The target is a cyclic nucleotide-binding domain-containing protein from Bacillales. Its binding site lies mainly on helices toward the C-terminal end, with neighbouring strands and loops supplying the rest.

Target sequence: MKESPPPATNNTTRSTRWAKRGADMDSIWESAYARLQQIAPIPENEWEAFRKLCSIQTVAKNAHWVRENEPVDAIAFCAKGLFRLYYATPDGGEFNKSFCSAHDFVASYGALLAGSPSHFSIQALADSLLLTVRYSDFRALYDRHPCWERLGRILVEQLYMKKELREREFLLLSAEARYLKFLERYGPLETLIPQYHVASYLGITPVALSRIRRKLT

The starting design was a helical minibinder of 68 residues: SKEAERKALKNAKKSFKKAKAAKKAGDQLGIARHNLQFMKNMARFEKESGDEQLADDVMLDFIEAWKQ

The predicted pose of the binder on its target:
């Protein structure tokens, strides 16, 4: 519910800052609701219940939202930004598992399901904004209205398909074909990602990636 | 200059549209070629604007549009 502004006051600076923040957040919430509605119909009262459970979290470029081996208790919706999800090896190698951007859901979901520390890290590659909800609070919505179980099921089905496609691509496609699939899926996102992170995602060296890119131009 | 900045962004939008049309057509090589041109245009935009944060913000808009 949007509250009417108070009667005119002489403190326009405070009102202006609050109004600008409120308007920016109203647009963000409207976008999130529209995105979830694309997945499953969500009654307005259920949306308001979910919104009240959410927290707003900024993640500065290069900061981590989740660190490997630390406990996790939340899922997030990326309202703005770009993240990489990655595994690290004891000798300092990093292997990018996935990328998430605006209107994607972001979580160390396996760790939430298992009740274990996270097996990977989630790091912002640009200044980012998350709408976070405690996983237990989200799961409690399942008992409130069937739309939440429907939403959860479809999101998990989409995640399964993403994982299956990536596995199949690794098993069956050449490095060049995997790069073409990466571009089809992510397109301009490559511009914000250092080449060695793209190479890591593809399971090849940066030199091999440079050779592929040169061949295609 | 401000004119060069505006032209670079216009060119980036043009190459983005071509890449998206290639995606709709299933033209994988077209996606790769137009995305490369897009990357060049965005690098020029960042250079001409002198504003890394602005370039990142614009880039995030293109990333979101690609998903639609």
């Amino acid at each position: 519910m949007k509250e009417s502004p108070p009667p005119a006051t002489n403190n326009t600076t405070r009102s202006t800052r609050w109004a600008k923040r409120g308007a920016d957040m109203d647009s963000i919430w409207e976008s999130a609701y529209a995105r979830l509605q694309q997945i499953a119909p969500i009654p307005e009262n259920e949306w308001e219940a979910f919104r009240k459970l959410c927290s707003i979290q900024t993640v500065a470029k290069n900061a981590h939202w989740v660190r490997e081996n630390e406990p996790v208790d939340a899922i997030a919706f990326c309202a703005k930004g770009l993240f990489r999800l990655y595994y690290a090896t004891p000798d300092g190698g990093e292997f990018n598992k996935s990328f998430c951007s605006a209107h994607d859901f972001v979580a160390s979901y396996g760790a939430l399901l298992a009740g274990s520390p996270s097996h990977f890290s989630i790091q912002a590659l640009a200044d980012s904004l998350l709408l976070t909800v405690r996983y237990s609070d989200f799961r409690a919505l399942y008992d409130r209205h069937p739309c939440w179980e429907r939403l959860g099921r479809i999101l998990v089905e989409q995640l399964y398909m993403k994982k299956e496609l990536r596995e199949r691509e690794f098993l069956l496609l050449s490095a060049e074909a995997r790069y073409l699939k990466f571009l089809e899926r992510y397109g301009p996102l490559e511009t914000l990602i250092p080449q060695y992170h793209v190479a890591s995602y593809l399971g090849i060296t940066p030199v091999a990636l440079s050779r592929i890119r040169r061949k295609l131009t | 200059s401000k004119e060069a900045e505006r032209k670079a962004l216009k060119n980036a939008k043009k190459s983005f549209k071509k890449a998206k049309a290639a995606k709709k057509a299933g033209d994988q090589l077209g996606i790769a070629r137009h995305n490369l041109q897009f990357m060049k245009n965005m690098a020029r935009f960042e250079k001409e604007s002198g504003d890394e944060q602005l370039a990142d913000d614009v880039m995030l808009d293109f990333i979101e549009a690609w998903k639609q």

All structures and binding changes here were computed, and none was confirmed by measurement.

In the starting model, the binder's Phe16, Phe38, Phe62 and Trp66 gathered around target Pro188. Binder helix 2 lay along the target from Leu180 to Thr191, while helix 3 covered Leu189 and Leu192 and made salt bridges to the target's Lys61, Lys80 and Asp104. Each variant was built on and compared with the template, meaning the best design up to that point.

Phe62Arg left predicted affinity for the target about as it was. Both side chains rested against target Pro188 from helix 3, which suggests that this contact did not require a ring. The starting design remained the template.

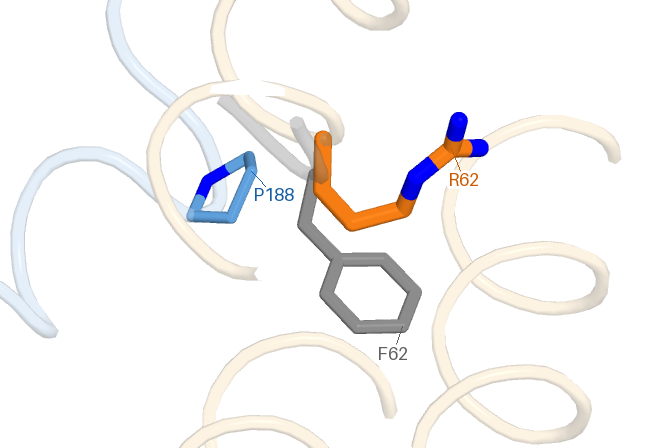
Phe62Arg beside target Pro188, with the old side chain in gray, the new one in orange and target residues in blue. These views use one predicted model apiece and draw its polar contacts as dashes; the text counts only contacts that most of the models share.

Ile63Ala was flagged as a predicted affinity gain and became the template. The isoleucine, on helix 3, had touched target Pro188, Leu189 and Leu192, whereas alanine reached only Leu189. Elsewhere some contacts were lost, but binder Leu36, Phe38 and Asp56 picked up target Leu216, Thr191 and Leu192, respectively. A smaller side chain may have let the helices settle more comfortably against the site.

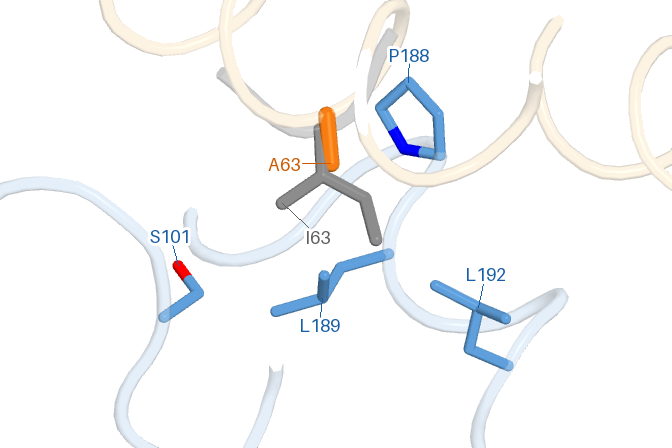
Ile63Ala with target Ser101, Pro188, Leu189 and Leu192.

The variant carrying Ala32Phe, Phe38His, Gln53Asn and Leu60Trp lost predicted affinity and was dropped. Phe32 gained a broad target surface that included Tyr179 and Leu216, Asn53 hydrogen-bonded to target Arg17, and Trp60 traded target Lys80 for Leu82. His38, however, lost target Thr191 and only grazed Pro188. That may have outweighed the gains, although the mutations were not separated.

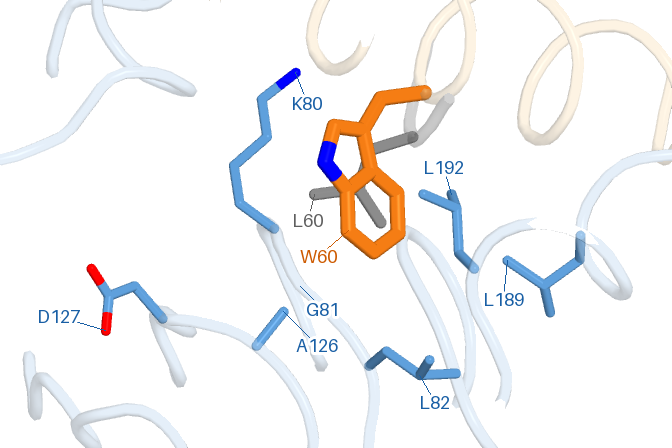
Leu60Trp among target Lys80, Gly81, Leu82, Ala126 and Leu192.

The computed affinity with Gln53Asp roughly equalled that of the template, so the glutamine stayed. It had hardly reached target Asp127, while the aspartate formed salt bridges with target Arg14 and Arg17. The new charge also sat near the like-charged Asp127, which may have cancelled the benefit.

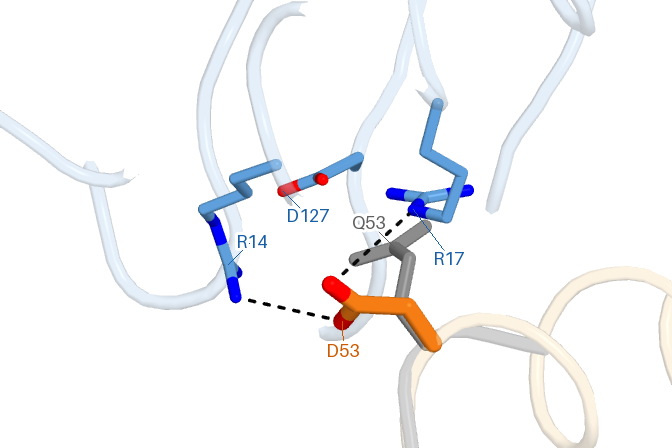
Gln53Asp with target Arg14, Arg17 and Asp127.

Together, Ile31Leu, Ala32Lys, Asp56Glu and Gln68Arg left modelled affinity essentially unchanged and were not kept. Leu31 added target Leu183, and Lys32 lay against target Leu180, Leu183 and Arg213, where alanine had made little contact. Glu56 preserved the salt bridge to target Lys61, and position 68 still had no stable partner.

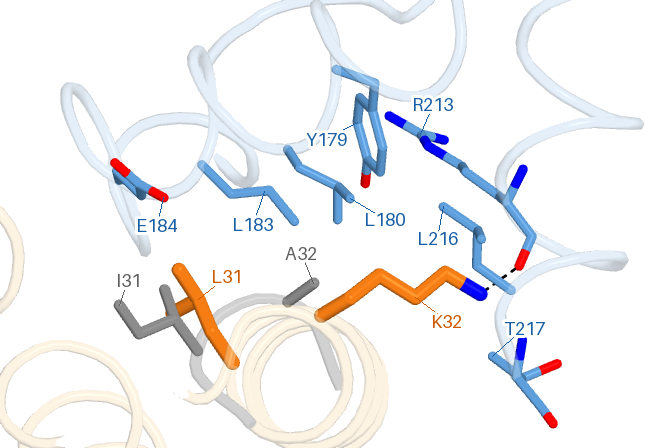
Ala32Lys and Ile31Leu near target Leu180, Leu183, Glu184 and Arg213.

Glu3Lys came out as a predicted no-op for affinity, and the template stood. Neither residue at this helix 1 position made a lasting target contact, so reversing the charge probably had little to act on.

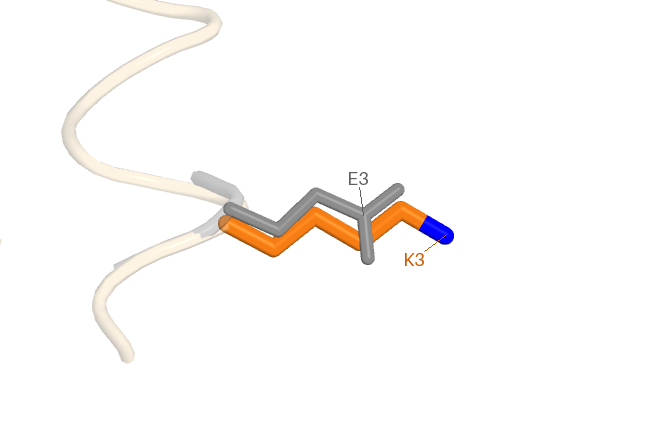
Glu3Lys, with no target residue near enough to draw.

The Phe16Thr variant kept about the same predicted affinity and was not adopted. The helix 1 ring had leaned on target Pro188, which threonine only brushed. This part of the aromatic cluster appeared dispensable.

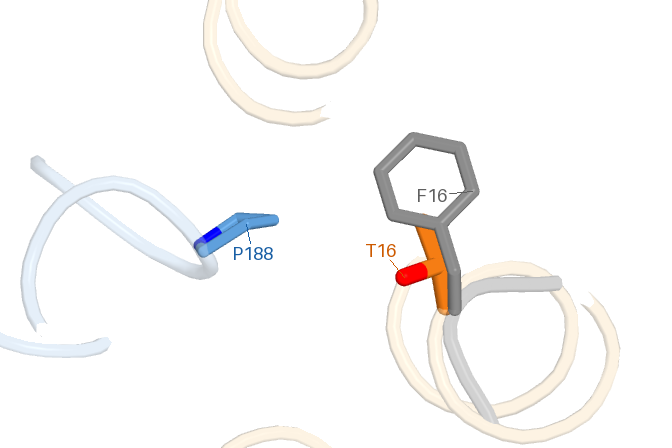
Phe16Thr and target Pro188.

The affinity expected from Asp57Leu was on a par with the template, which was retained. Aspartate had only skimmed target Lys80, while leucine met target Arg17, Trp18 and Arg21. The contacts do not explain why the extra packing brought no benefit.

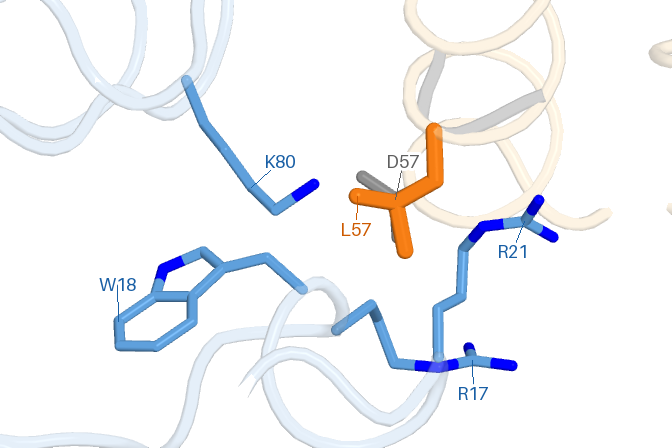
Asp57Leu with target Arg17, Trp18, Arg21 and Lys80.

Asn35Ser left computed affinity much as it was and was set aside. The asparagine on helix 2 had sat against target Gly187, and the shorter serine scarcely reached it, so that contact seemed to contribute little.

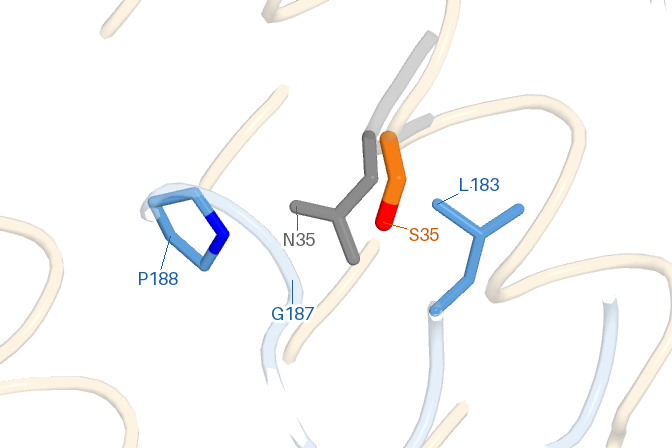
Asn35Ser near target Leu183, Gly187 and Pro188.

Phe38Arg was flagged as a large predicted affinity loss and was discarded. From helix 2, phenylalanine had covered target Pro188 and Thr191. Arginine still touched the proline and even hydrogen-bonded to the threonine. The likely reason for the loss is that this spot prefers a large, nonpolar ring: aromatic faces stack well on proline, and a hydrogen bond often cannot repay the cost of taking a charge out of water.

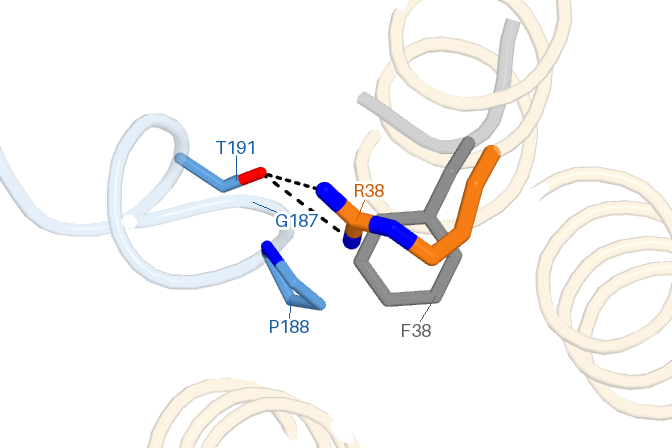
Phe38Arg with target Gly187, Pro188 and Thr191.

The Gln28Ser variant roughly held its modelled affinity, leaving the template unchanged. Serine gave up most of the glutamine's contact with target Leu180, apparently at little cost.

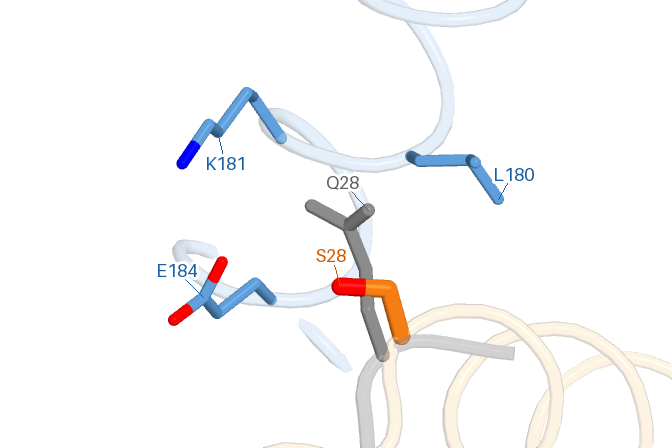
Gln28Ser beside target Leu180, Lys181 and Glu184.

The predicted affinity conferred by Leu36Phe exceeded that of the template, and the mutation was carried forward with Ile63Ala. The ring, on helix 2, kept leucine's contacts with target Arg213, Leu216 and Thr217 and added Tyr179. Binder Ile31 also regained target Leu183, and binder Asn35 recovered a hydrogen bond to target Glu190. The gain could have come from fuller packing, from those nearby adjustments, or both.

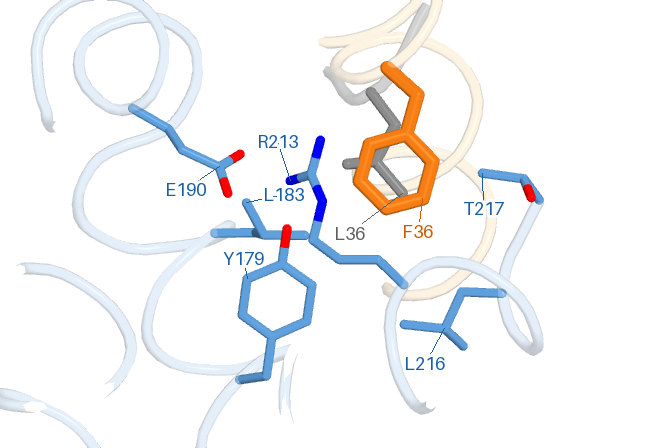
Leu36Phe among target Tyr179, Arg213, Leu216 and Thr217.

Combining Ala32Leu, Phe38Ile, Phe62Met and Trp66Arg greatly weakened predicted affinity, and none was kept. Ile38 lost target Pro188, Met62 had no stable contact, and Arg66 touched the proline but lacked tryptophan's hydrogen bond to the backbone of target Glu184. Leu32 gained target Tyr179 and Leu216 as binder Phe36 lost them. Stripping three rings from around the proline is a plausible cause, but no single mutation can be blamed.

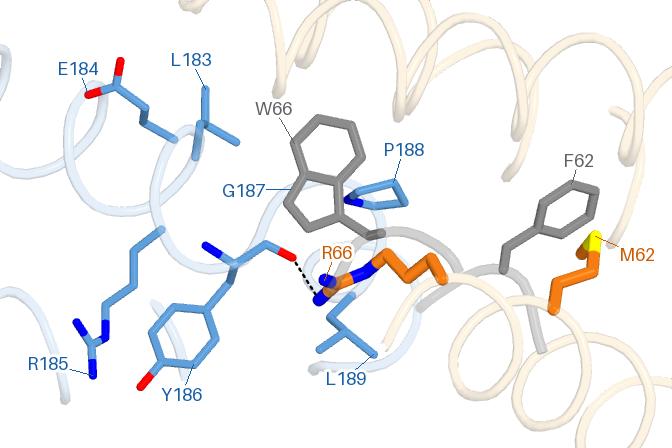
Trp66Arg and Phe62Met along the target segment from Leu183 to Leu189.

Leu29Met registered as neutral for computed affinity and was not taken up. Methionine kept the helix 2 contact with target Leu180 and extended to Leu216, an addition that seemed to matter little.

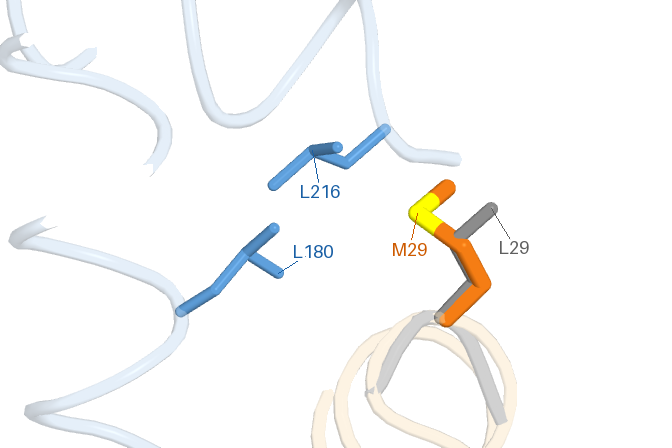
Leu29Met with target Leu180 and Leu216.

The variant with Phe36Tyr, Phe38Ser, Phe62Lys and Lys67Arg lost affinity in the prediction, so the template stayed. Tyr36 held only target Thr217, and Ser38 made no lasting contact, though Lys62 still met target Pro188. Arg67 kept lysine's links to target Ser101 and Asp104 but lost the hydrogen bond to the Ala102 backbone. The result again fitted a need for phenylalanine at position 38, without isolating it.

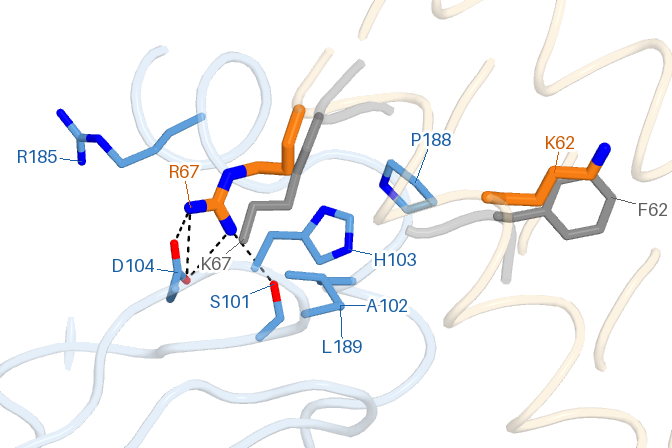
Lys67Arg and Phe62Lys with target Ser101, Ala102, Asp104 and Pro188.

The modelled affinity conferred by Ile31Met, Asp57Ser, Leu60Phe and Gln68Asp trailed that of the template, and the set was dropped. Met31 kept the same partners, Asp68 had none, and Phe60 left target Lys80 while adding Leu82, Ala126 and Leu189. Ser57 lost the salt bridge to Lys80, and the one from binder Asp56 to target Lys61 also disappeared. Either the lost charge pairing or the bulk at position 60 could have been responsible.

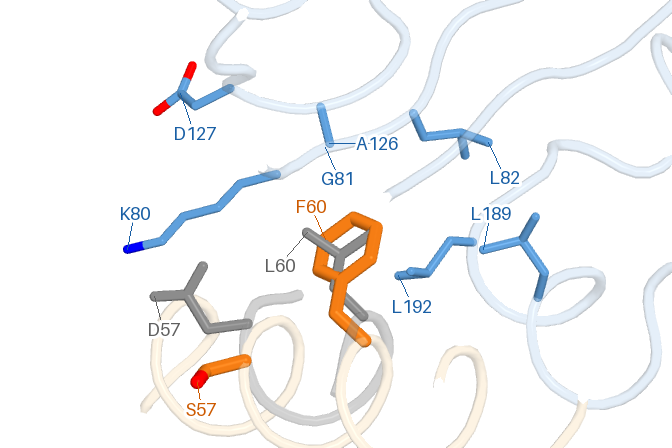
Leu60Phe and Asp57Ser near target Lys80, Leu82, Ala126, Leu189 and Leu192.

Phe36Ser, Met39Lys, Met59Ala and Trp66Tyr together improved predicted affinity and gave a new template. Tyr66, on helix 3, hydrogen-bonded to the backbone of target Leu183 as well as Glu184, and added contact with Tyr186. The other three lost ground: Ser36 kept only target Thr217, Ala59 only target Leu192, and Lys39 held target Thr191 while lying near the like-charged Arg213. Binder Asn35 and Gln53 gained hydrogen bonds to the target's Gly187 backbone and Asp127, respectively. The new polar contacts, perhaps helped by less crowding, may have outweighed the lost packing, but the credit belongs to the set.

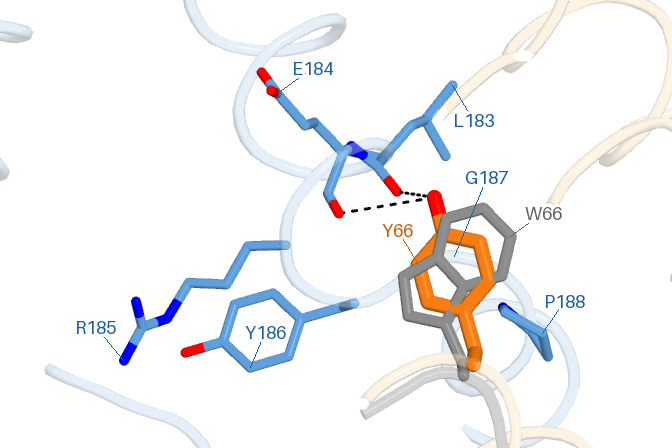
Trp66Tyr along the target segment from Leu183 to Pro188.

That variant was the best overall, with a confidently modelled interface and far better predicted binding than the start. It differed from the start by Leu36Ser, Met39Lys, Met59Ala, Ile63Ala and Trp66Tyr.

Final sequence: SKEAERKALKNAKKSFKKAKAAKKAGDQLGIARHNSQFKKNMARFEKESGDEQLADDVALDFAEAYKQ

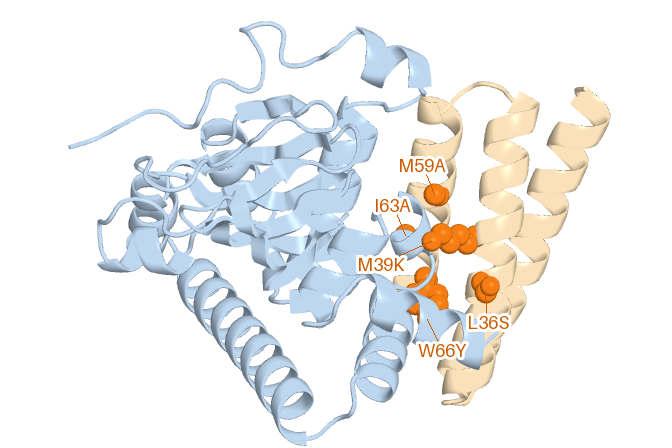
The final complex, with the target in pale blue, the binder in pale orange and side chains that differ from the start as orange spheres.

For a binder to this target, the predictions favored aromatic rings at positions 38 and 66, around target Pro188. Phe38 had the clearest support, since every variant replacing it fared worse, including one single mutation. At position 66, the better designs had tryptophan or tyrosine, which can both cover the proline and hydrogen-bond to the target backbone. The rings at binder positions 16 and 62 were individually replaceable.

Along helix 3, the predictions preferred alanine to isoleucine at position 63. The best design also had a small residue at 59, kept Leu60, paired Glu52, Asp56 and Asp57 with target Lys61 and Lys80, and set Lys67 against target Ser101, Ala102 and Asp104. Binder position 36 seemed to depend on context, as phenylalanine helped alone but serine served in the best combination. The models argued most strongly against arginine at 38 and, on evidence from combinations only, against aromatic bulk at 60, losing the helix 3 salt bridges, or removing several rings around the proline at once. Extra contacts near target Arg17 brought no predicted gain by themselves.